# Side-chain changes in a nanobody directed at ribosomal protein uL18

The target was the bacterial large ribosomal subunit protein uL18: MSQLPTTKTSTKSELRTRRHARVRSRINGTPERPRLAFSKSNRFVSAQLIDDVAGRTLVAAHGRAEKGAKKQVSLSVQAAAVGKEIAQKAKTAGIKTVVFDRAGFSYEGQVKALADAAREGGLAF

The starting nanobody, numbered sequentially along its chain, was: DVQLVESGGGLVQAGGSLGLSCAASGTDIEYVVMGWYRQAPGKQREMVATSYTEDFKKYADSAKGRFTISRDNAKNTVYLQMNSLKPEDTAVYYCNYRNDGAEDGDENYWGQGTQVTVSS

The two are predicted to dock like this:
Amino acid sequence: MSQLPTTKTSTKSELRTRRHARVRSRINGTPERPRLAFSKSNRFVSAQLIDDVAGRTLVAAHGRAEKGAKKQVSLSVQAAAVGKEIAQKAKTAGIKTVVFDRAGFSYEGQVKALADAAREGGLAF
Amino acid sequence: DVQLVESGGGLVQAGGSLGLSCAASGTDIEYVVMGWYRQAPGKQREMVATSYTEDFKKYADSAKGRFTISRDNAKNTVYLQMNSLKPEDTAVYYCNYRNDGAEDGDENYWGQGTQVTVSS
């Protein structure tokens, strides 16, 4: 048994916390290579380019339908449209390269549609 | 209820062309993903072409440059123009309708298929 009391801030506790944070690896965006983050709800797809160093969103796109009768397009149609829009906004902002954050989704369906459309729009990743 | 009816299949000589049609009913294809798949004897069904919008389409590597998917929303019909056909394109071709995020859950429908046979 360790005879050391835990009354002072333990370096072991701090090291465990730091190791757990490192083991929970994250894709980190920078201003030059921001993180392309995908989000989905039951009704909408969205994406952001995030500068994780500054903690801010550089550009964003949302799959909300245009006014009128288009509010029920499928999520994969939205994903393609969002991917194209995020690429266009990135071009205007001078962003050419991103790191893609799938947020645990498989590279199929909506995620693939968004990524493919973003690549066709000029984003490298 | 969504129904998909393919037509345009047949026998064609290698190097020839064939146009497939898929007429949809019970839905508006404008709002959904439409695609063409094929299944050759003894193989699994594979994607040939997918249309997300009129301006964004994806093709299998085997189809790029030879096949074109298009849609006519007014006729509620999706097409596959196949040029420079090869014997390895011989398969049953299926129209696919996919609406993910529908109110009653995801929808995925298939047509009955149309046979395409490319002779040497």

None of these binders was made or assayed, and all structures and effects on binding are computed predictions.

## The CDR loops and the target helices

The first variant combined F56H in CDR2 with G101D in CDR3, and its predicted affinity was much lower than that of the template, the best design so far. F56 had rested against target A80, D116, A117 and E120, while G101 grazed target L75. No reliable binding pose emerged, so neither the more polar ring nor the added charge could be singled out.

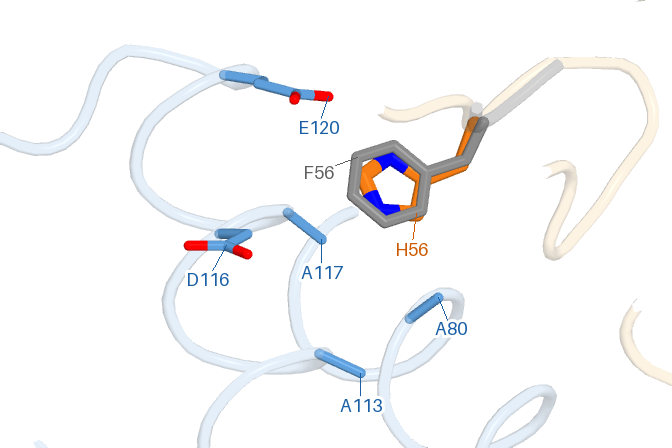
F56H beside target A80, A113, D116, A117 and E120, with the old side chain gray, the new one orange and the target blue. Each close-up shows one of several predicted models, with close polar atoms joined by dashes; the text follows the consensus of the predictions, so the two can differ.

Y52S, F56V and D100L together also lowered predicted affinity sharply, leaving the pose uncertain. Y52 had covered target S76, A80 and A113, and D100 had hydrogen-bonded to target S74, S76 and Q110 and the backbone of L75 and S76. Leucine cannot make those side-chain bonds, and shrinking both rings probably sacrificed packing.

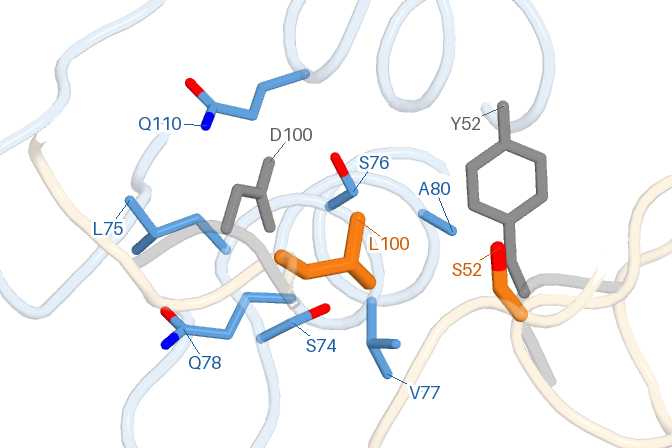
D100L and Y52S, overlaid on the template's pose, near target S74, S76, A80 and Q110.

With V32L in CDR1 and N99Q in CDR3, predicted affinity was again far lower. V32 had only brushed target S74 and V77, and N99 only S74. These marginal contacts did not explain why modest enlargement left no dependable pose.

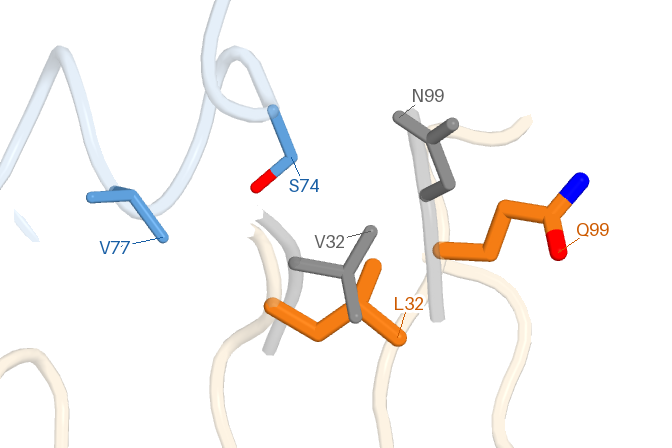
V32L and N99Q near target S74 and V77.

Pairing Y31L with T53F gave higher predicted affinity, and this variant became the template. L31 kept the contact with target V73 and the backbone hydrogen bond to S74, and also reached K71. Where T53 had skimmed target V77, F53 lay against A80, A81 and K84. Small alanines leave a helix face open to a ring, which plausibly outweighed D100's lost backbone-to-backbone bond with target L75, although neither change was tried alone.

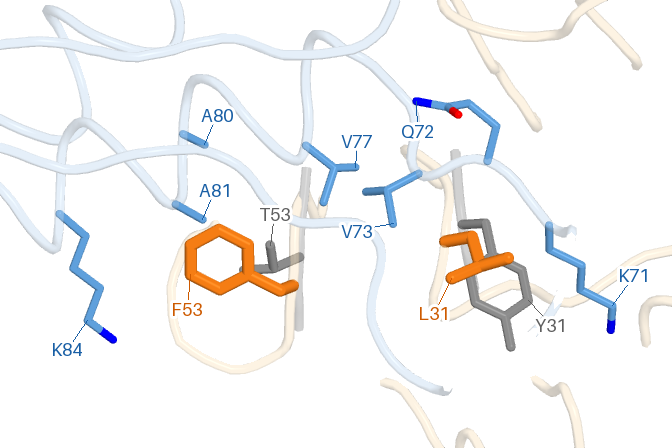
Y31L and T53F with target K71, V73, V77, A80, A81 and K84.

## CDR2 and the CDR3 polar contacts

Predicted affinity fell steeply with L31N, F56Y, K58R and N99D, and the binder could not be placed reliably. In the template, K58 had formed a salt bridge with target E120, and N99 had leaned on target S74. Asparagine at 31 may have suited the nonpolar target V73 poorly, but the cause was unresolved.

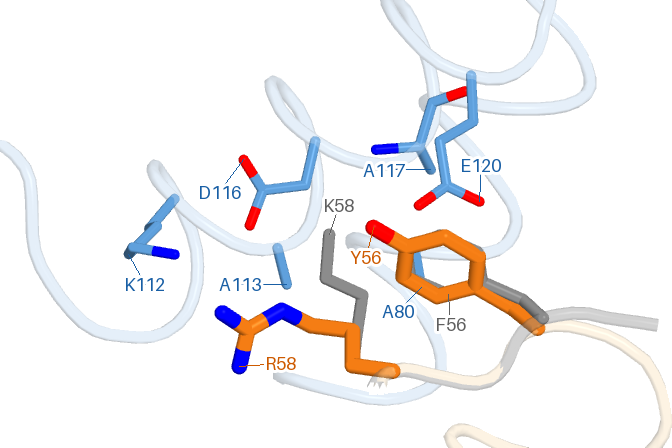
F56Y and K58R, overlaid on the template's pose, near target K112, D116, A117 and E120.

The combination of Y52D, F56Y and D100E likewise had much lower predicted affinity and no settled pose. Y52D put a charge where a ring had covered target A80 and A113. D100E kept its charge but lengthened the side chain, perhaps misaligning the bonds to target S74, S76 and Q110.

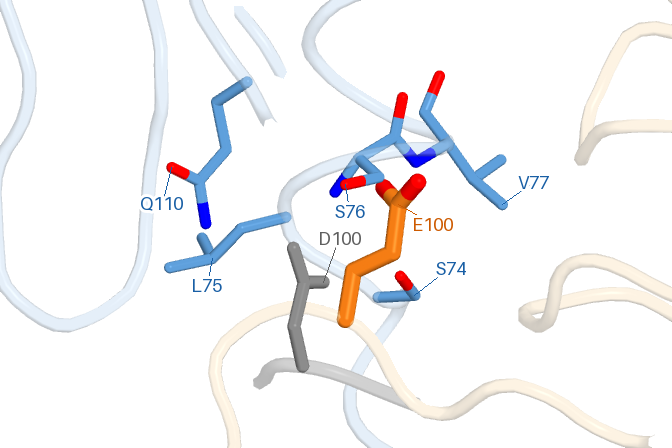
D100E, overlaid on the template's pose, near target S74, L75, S76 and Q110.

A variant carrying F56Y, K57A, G101S and E103D had higher predicted affinity and replaced the template. Y56 retained target A80, A117 and E120, exchanged D116 for K84, and hydrogen-bonded to the A117 backbone, so tyrosine here was evidently tolerable. A57, like the lysine before it, scarcely met target E120.

In CDR3, S101 settled against target Q72 and the unchanged A102 reached target N42. Whereas E103 had lacked a steady partner, the shorter D103 formed a salt bridge with target R43 and a backbone hydrogen bond to Q72. This added grip on the target's loops may have contributed to the gain.

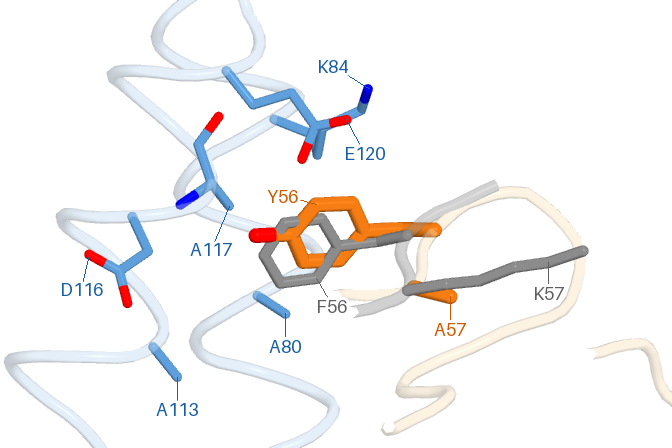
F56Y and K57A with target A80, K84, D116, A117 and E120.

L31V, Y52W, F53L and D100L brought a large drop in predicted affinity, with no trustworthy pose. The polar side chain of D100 was again removed, along with the ring over target A80, A81 and K84. Tryptophan may also have crowded target S76 and A80, and valine had less reach toward target K71.

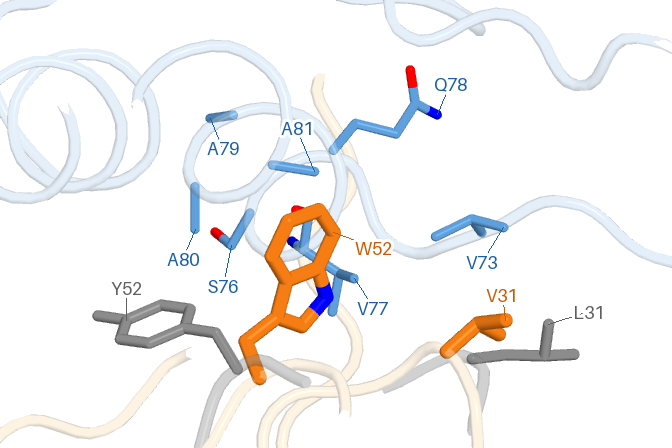
Y52W and L31V, overlaid on the template's pose, near target V73, S76 and A80.

## CDR3 and the target loops

Predicted affinity was far lower after Y52H, D100Y, A102V and D103N, and the pose was undetermined. A bulky tyrosine was unlikely to reproduce D100's hydrogen bonds, and neutral N103 could not form a salt bridge with target R43. Positions 52 and 100 had always changed together, so their effects could not be separated.

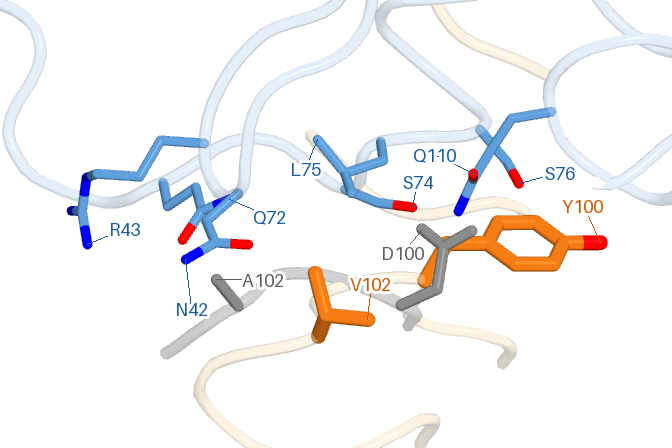
D100Y and A102V, overlaid on the template's pose, near target N42, Q72, S74, S76 and Q110.

V33N, S101V and A102Q also yielded much lower predicted affinity without a credible pose. V33 had sat against target S76, S101 against Q72, and A102 between N42 and Q72. Polarity at 33, branching at 101 or a long side chain at 102 might each have disturbed this fit.

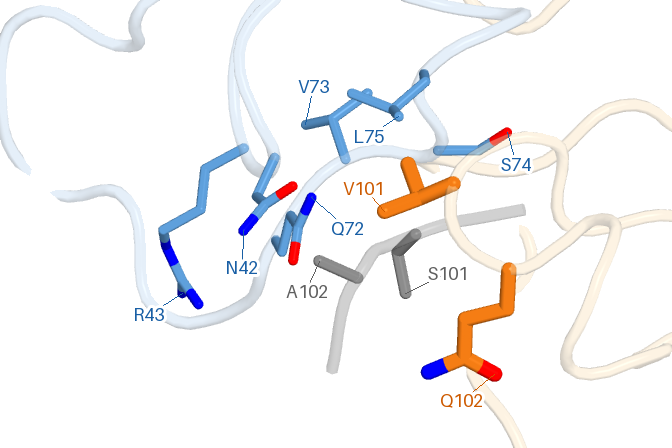
S101V and A102Q, overlaid on the template's pose, near target N42, R43 and Q72.

When Y56R, N99T, S101N and D103R were combined, predicted affinity was greatly reduced and the binder's position was unclear. Arginine at 103 would face target R43 with a like charge, and arginine at 56 would replace a ring close to target K84. Repulsion was a plausible, though unisolated, cause.

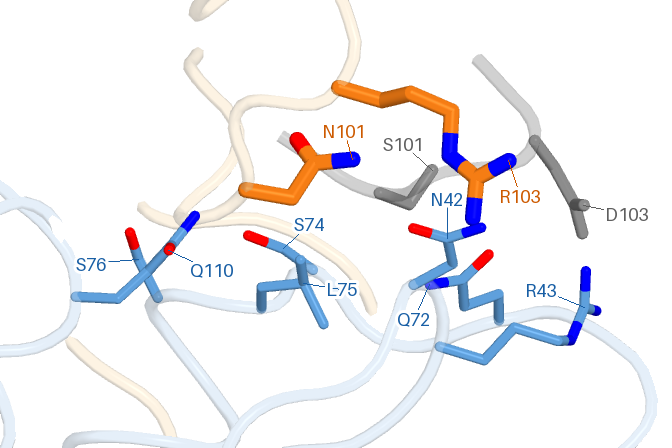
D103R and S101N, overlaid on the template's pose, near target N42, R43 and Q72.

## The helical face and the loop around target K71

The variant with V32I, F53R and A102T had much lower predicted affinity. I32 remained at the fringe of target S74 and V77, and T102 hydrogen-bonded to target Q72 but lost alanine's contact with N42. R53 left target A80, A81 and K84 for V77 and a salt bridge with E66, which apparently did not compensate for uncovering the helix.

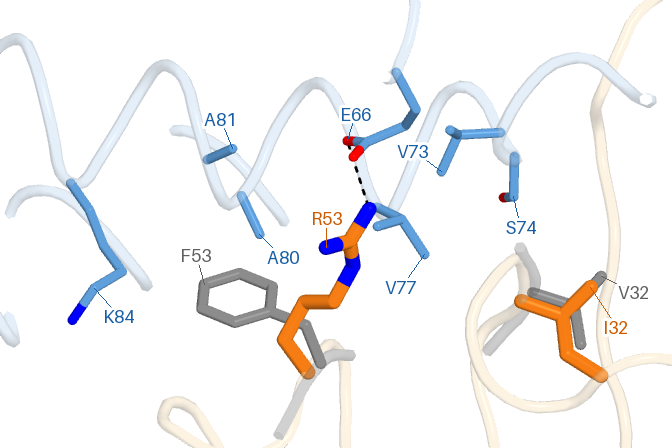
F53R and V32I with target E66, S74, V77, A80, A81 and K84.

L31Y with K58Y left predicted affinity essentially unchanged, and the template was retained. The restored Y31 added target A69 to leucine's contacts, and binder D104 gained a salt bridge with target K71. Y58 lay against target D116 and E120, giving up lysine's salt bridge with D116 but also its proximity to the like-charged K112. Binder Y52 lost target S76, and gains and losses seemed to cancel.

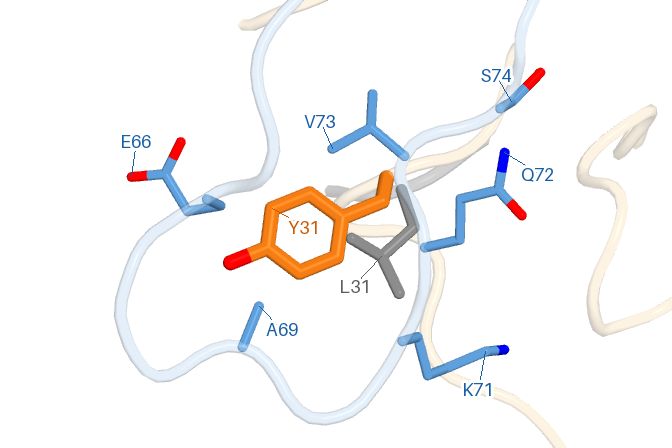
L31Y with target A69, K71, V73 and S74.

Combining L31Y, K58F and A102T raised predicted affinity and established a new template. Y31 again reached target A69 and now hydrogen-bonded to the K70 backbone, while the bridge from D104 to target K71 reappeared. F58 spread over target D116, A117 and E120, and T102 kept alanine's contacts while adding hydrogen bonds to target Q72 and the N42 backbone.

Binder Y52, F53 and Y56 lost target S76, K84 and A80, respectively. Because L31Y was shared with the preceding variant, the advantage probably came from F58, T102 or both.

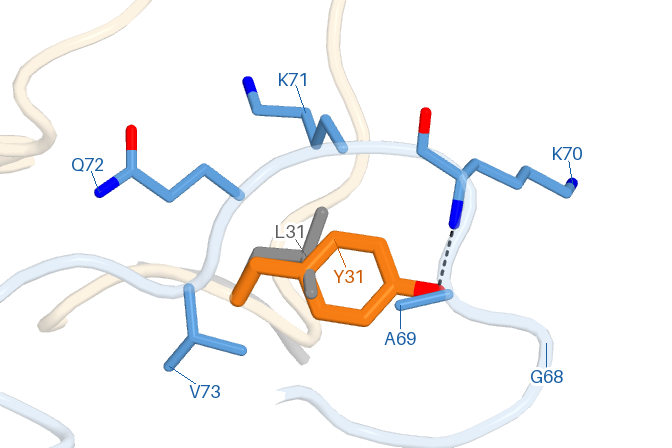
L31Y with target A69, K70, K71 and V73.

Y31P, Y56D and F58I produced far lower predicted affinity and no reliable pose. Proline lacks the backbone NH that may have bonded to target S74. The other changes stripped rings from around target A117, and D56 brought negative charge near target D116 and E120.

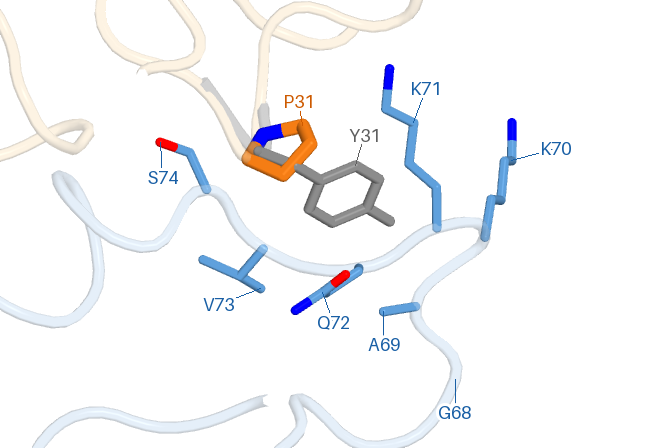
Y31P, overlaid on the template's pose, near target A69, K70, K71, V73 and S74.

## The resulting interface

The best design carried T53F, F56Y, K57A, K58F, G101S, A102T and E103D, with position 31 back at tyrosine. Its interface was confidently modelled, and its predicted affinity was much higher than at the start.

Its sequence was: DVQLVESGGGLVQAGGSLGLSCAASGTDIEYVVMGWYRQAPGKQREMVATSYFEDYAFYADSAKGRFTISRDNAKNTVYLQMNSLKPEDTAVYYCNYRNDSTDDGDENYWGQGTQVTVSS

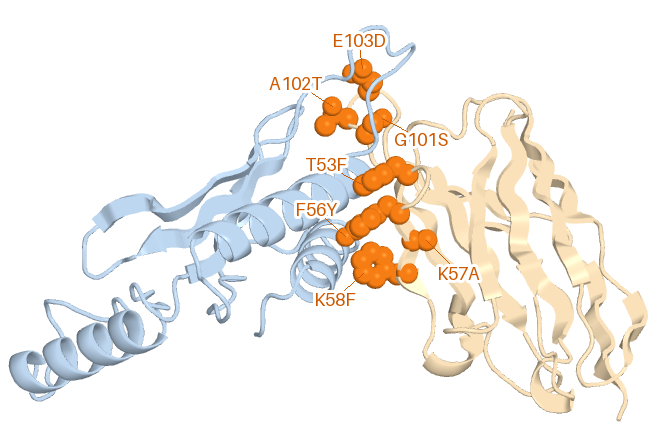
The final complex, with the target pale blue, the binder pale orange and side chains differing from the start as orange spheres.

The predictions favored aromatic binder residues at 52, 53, 56 and 58, covering the target's alanine-rich helical surface at A80, A81, A113 and A117. At binder position 31, they favored tyrosine or leucine against target K71 and V73, with a backbone bond to S74.

In CDR3, they favored short polar side chains: D100 bonding to target S74, S76 and Q110, S101 and T102 beside target Q72, and D103 and D104 pairing with target R43 and K71. They disfavored variants that replaced Y52 and D100, altered N99, put charges in place of the CDR2 rings, or removed the negative charge at 103. Since every variant combined changes, these preferences remained inferences about individual positions.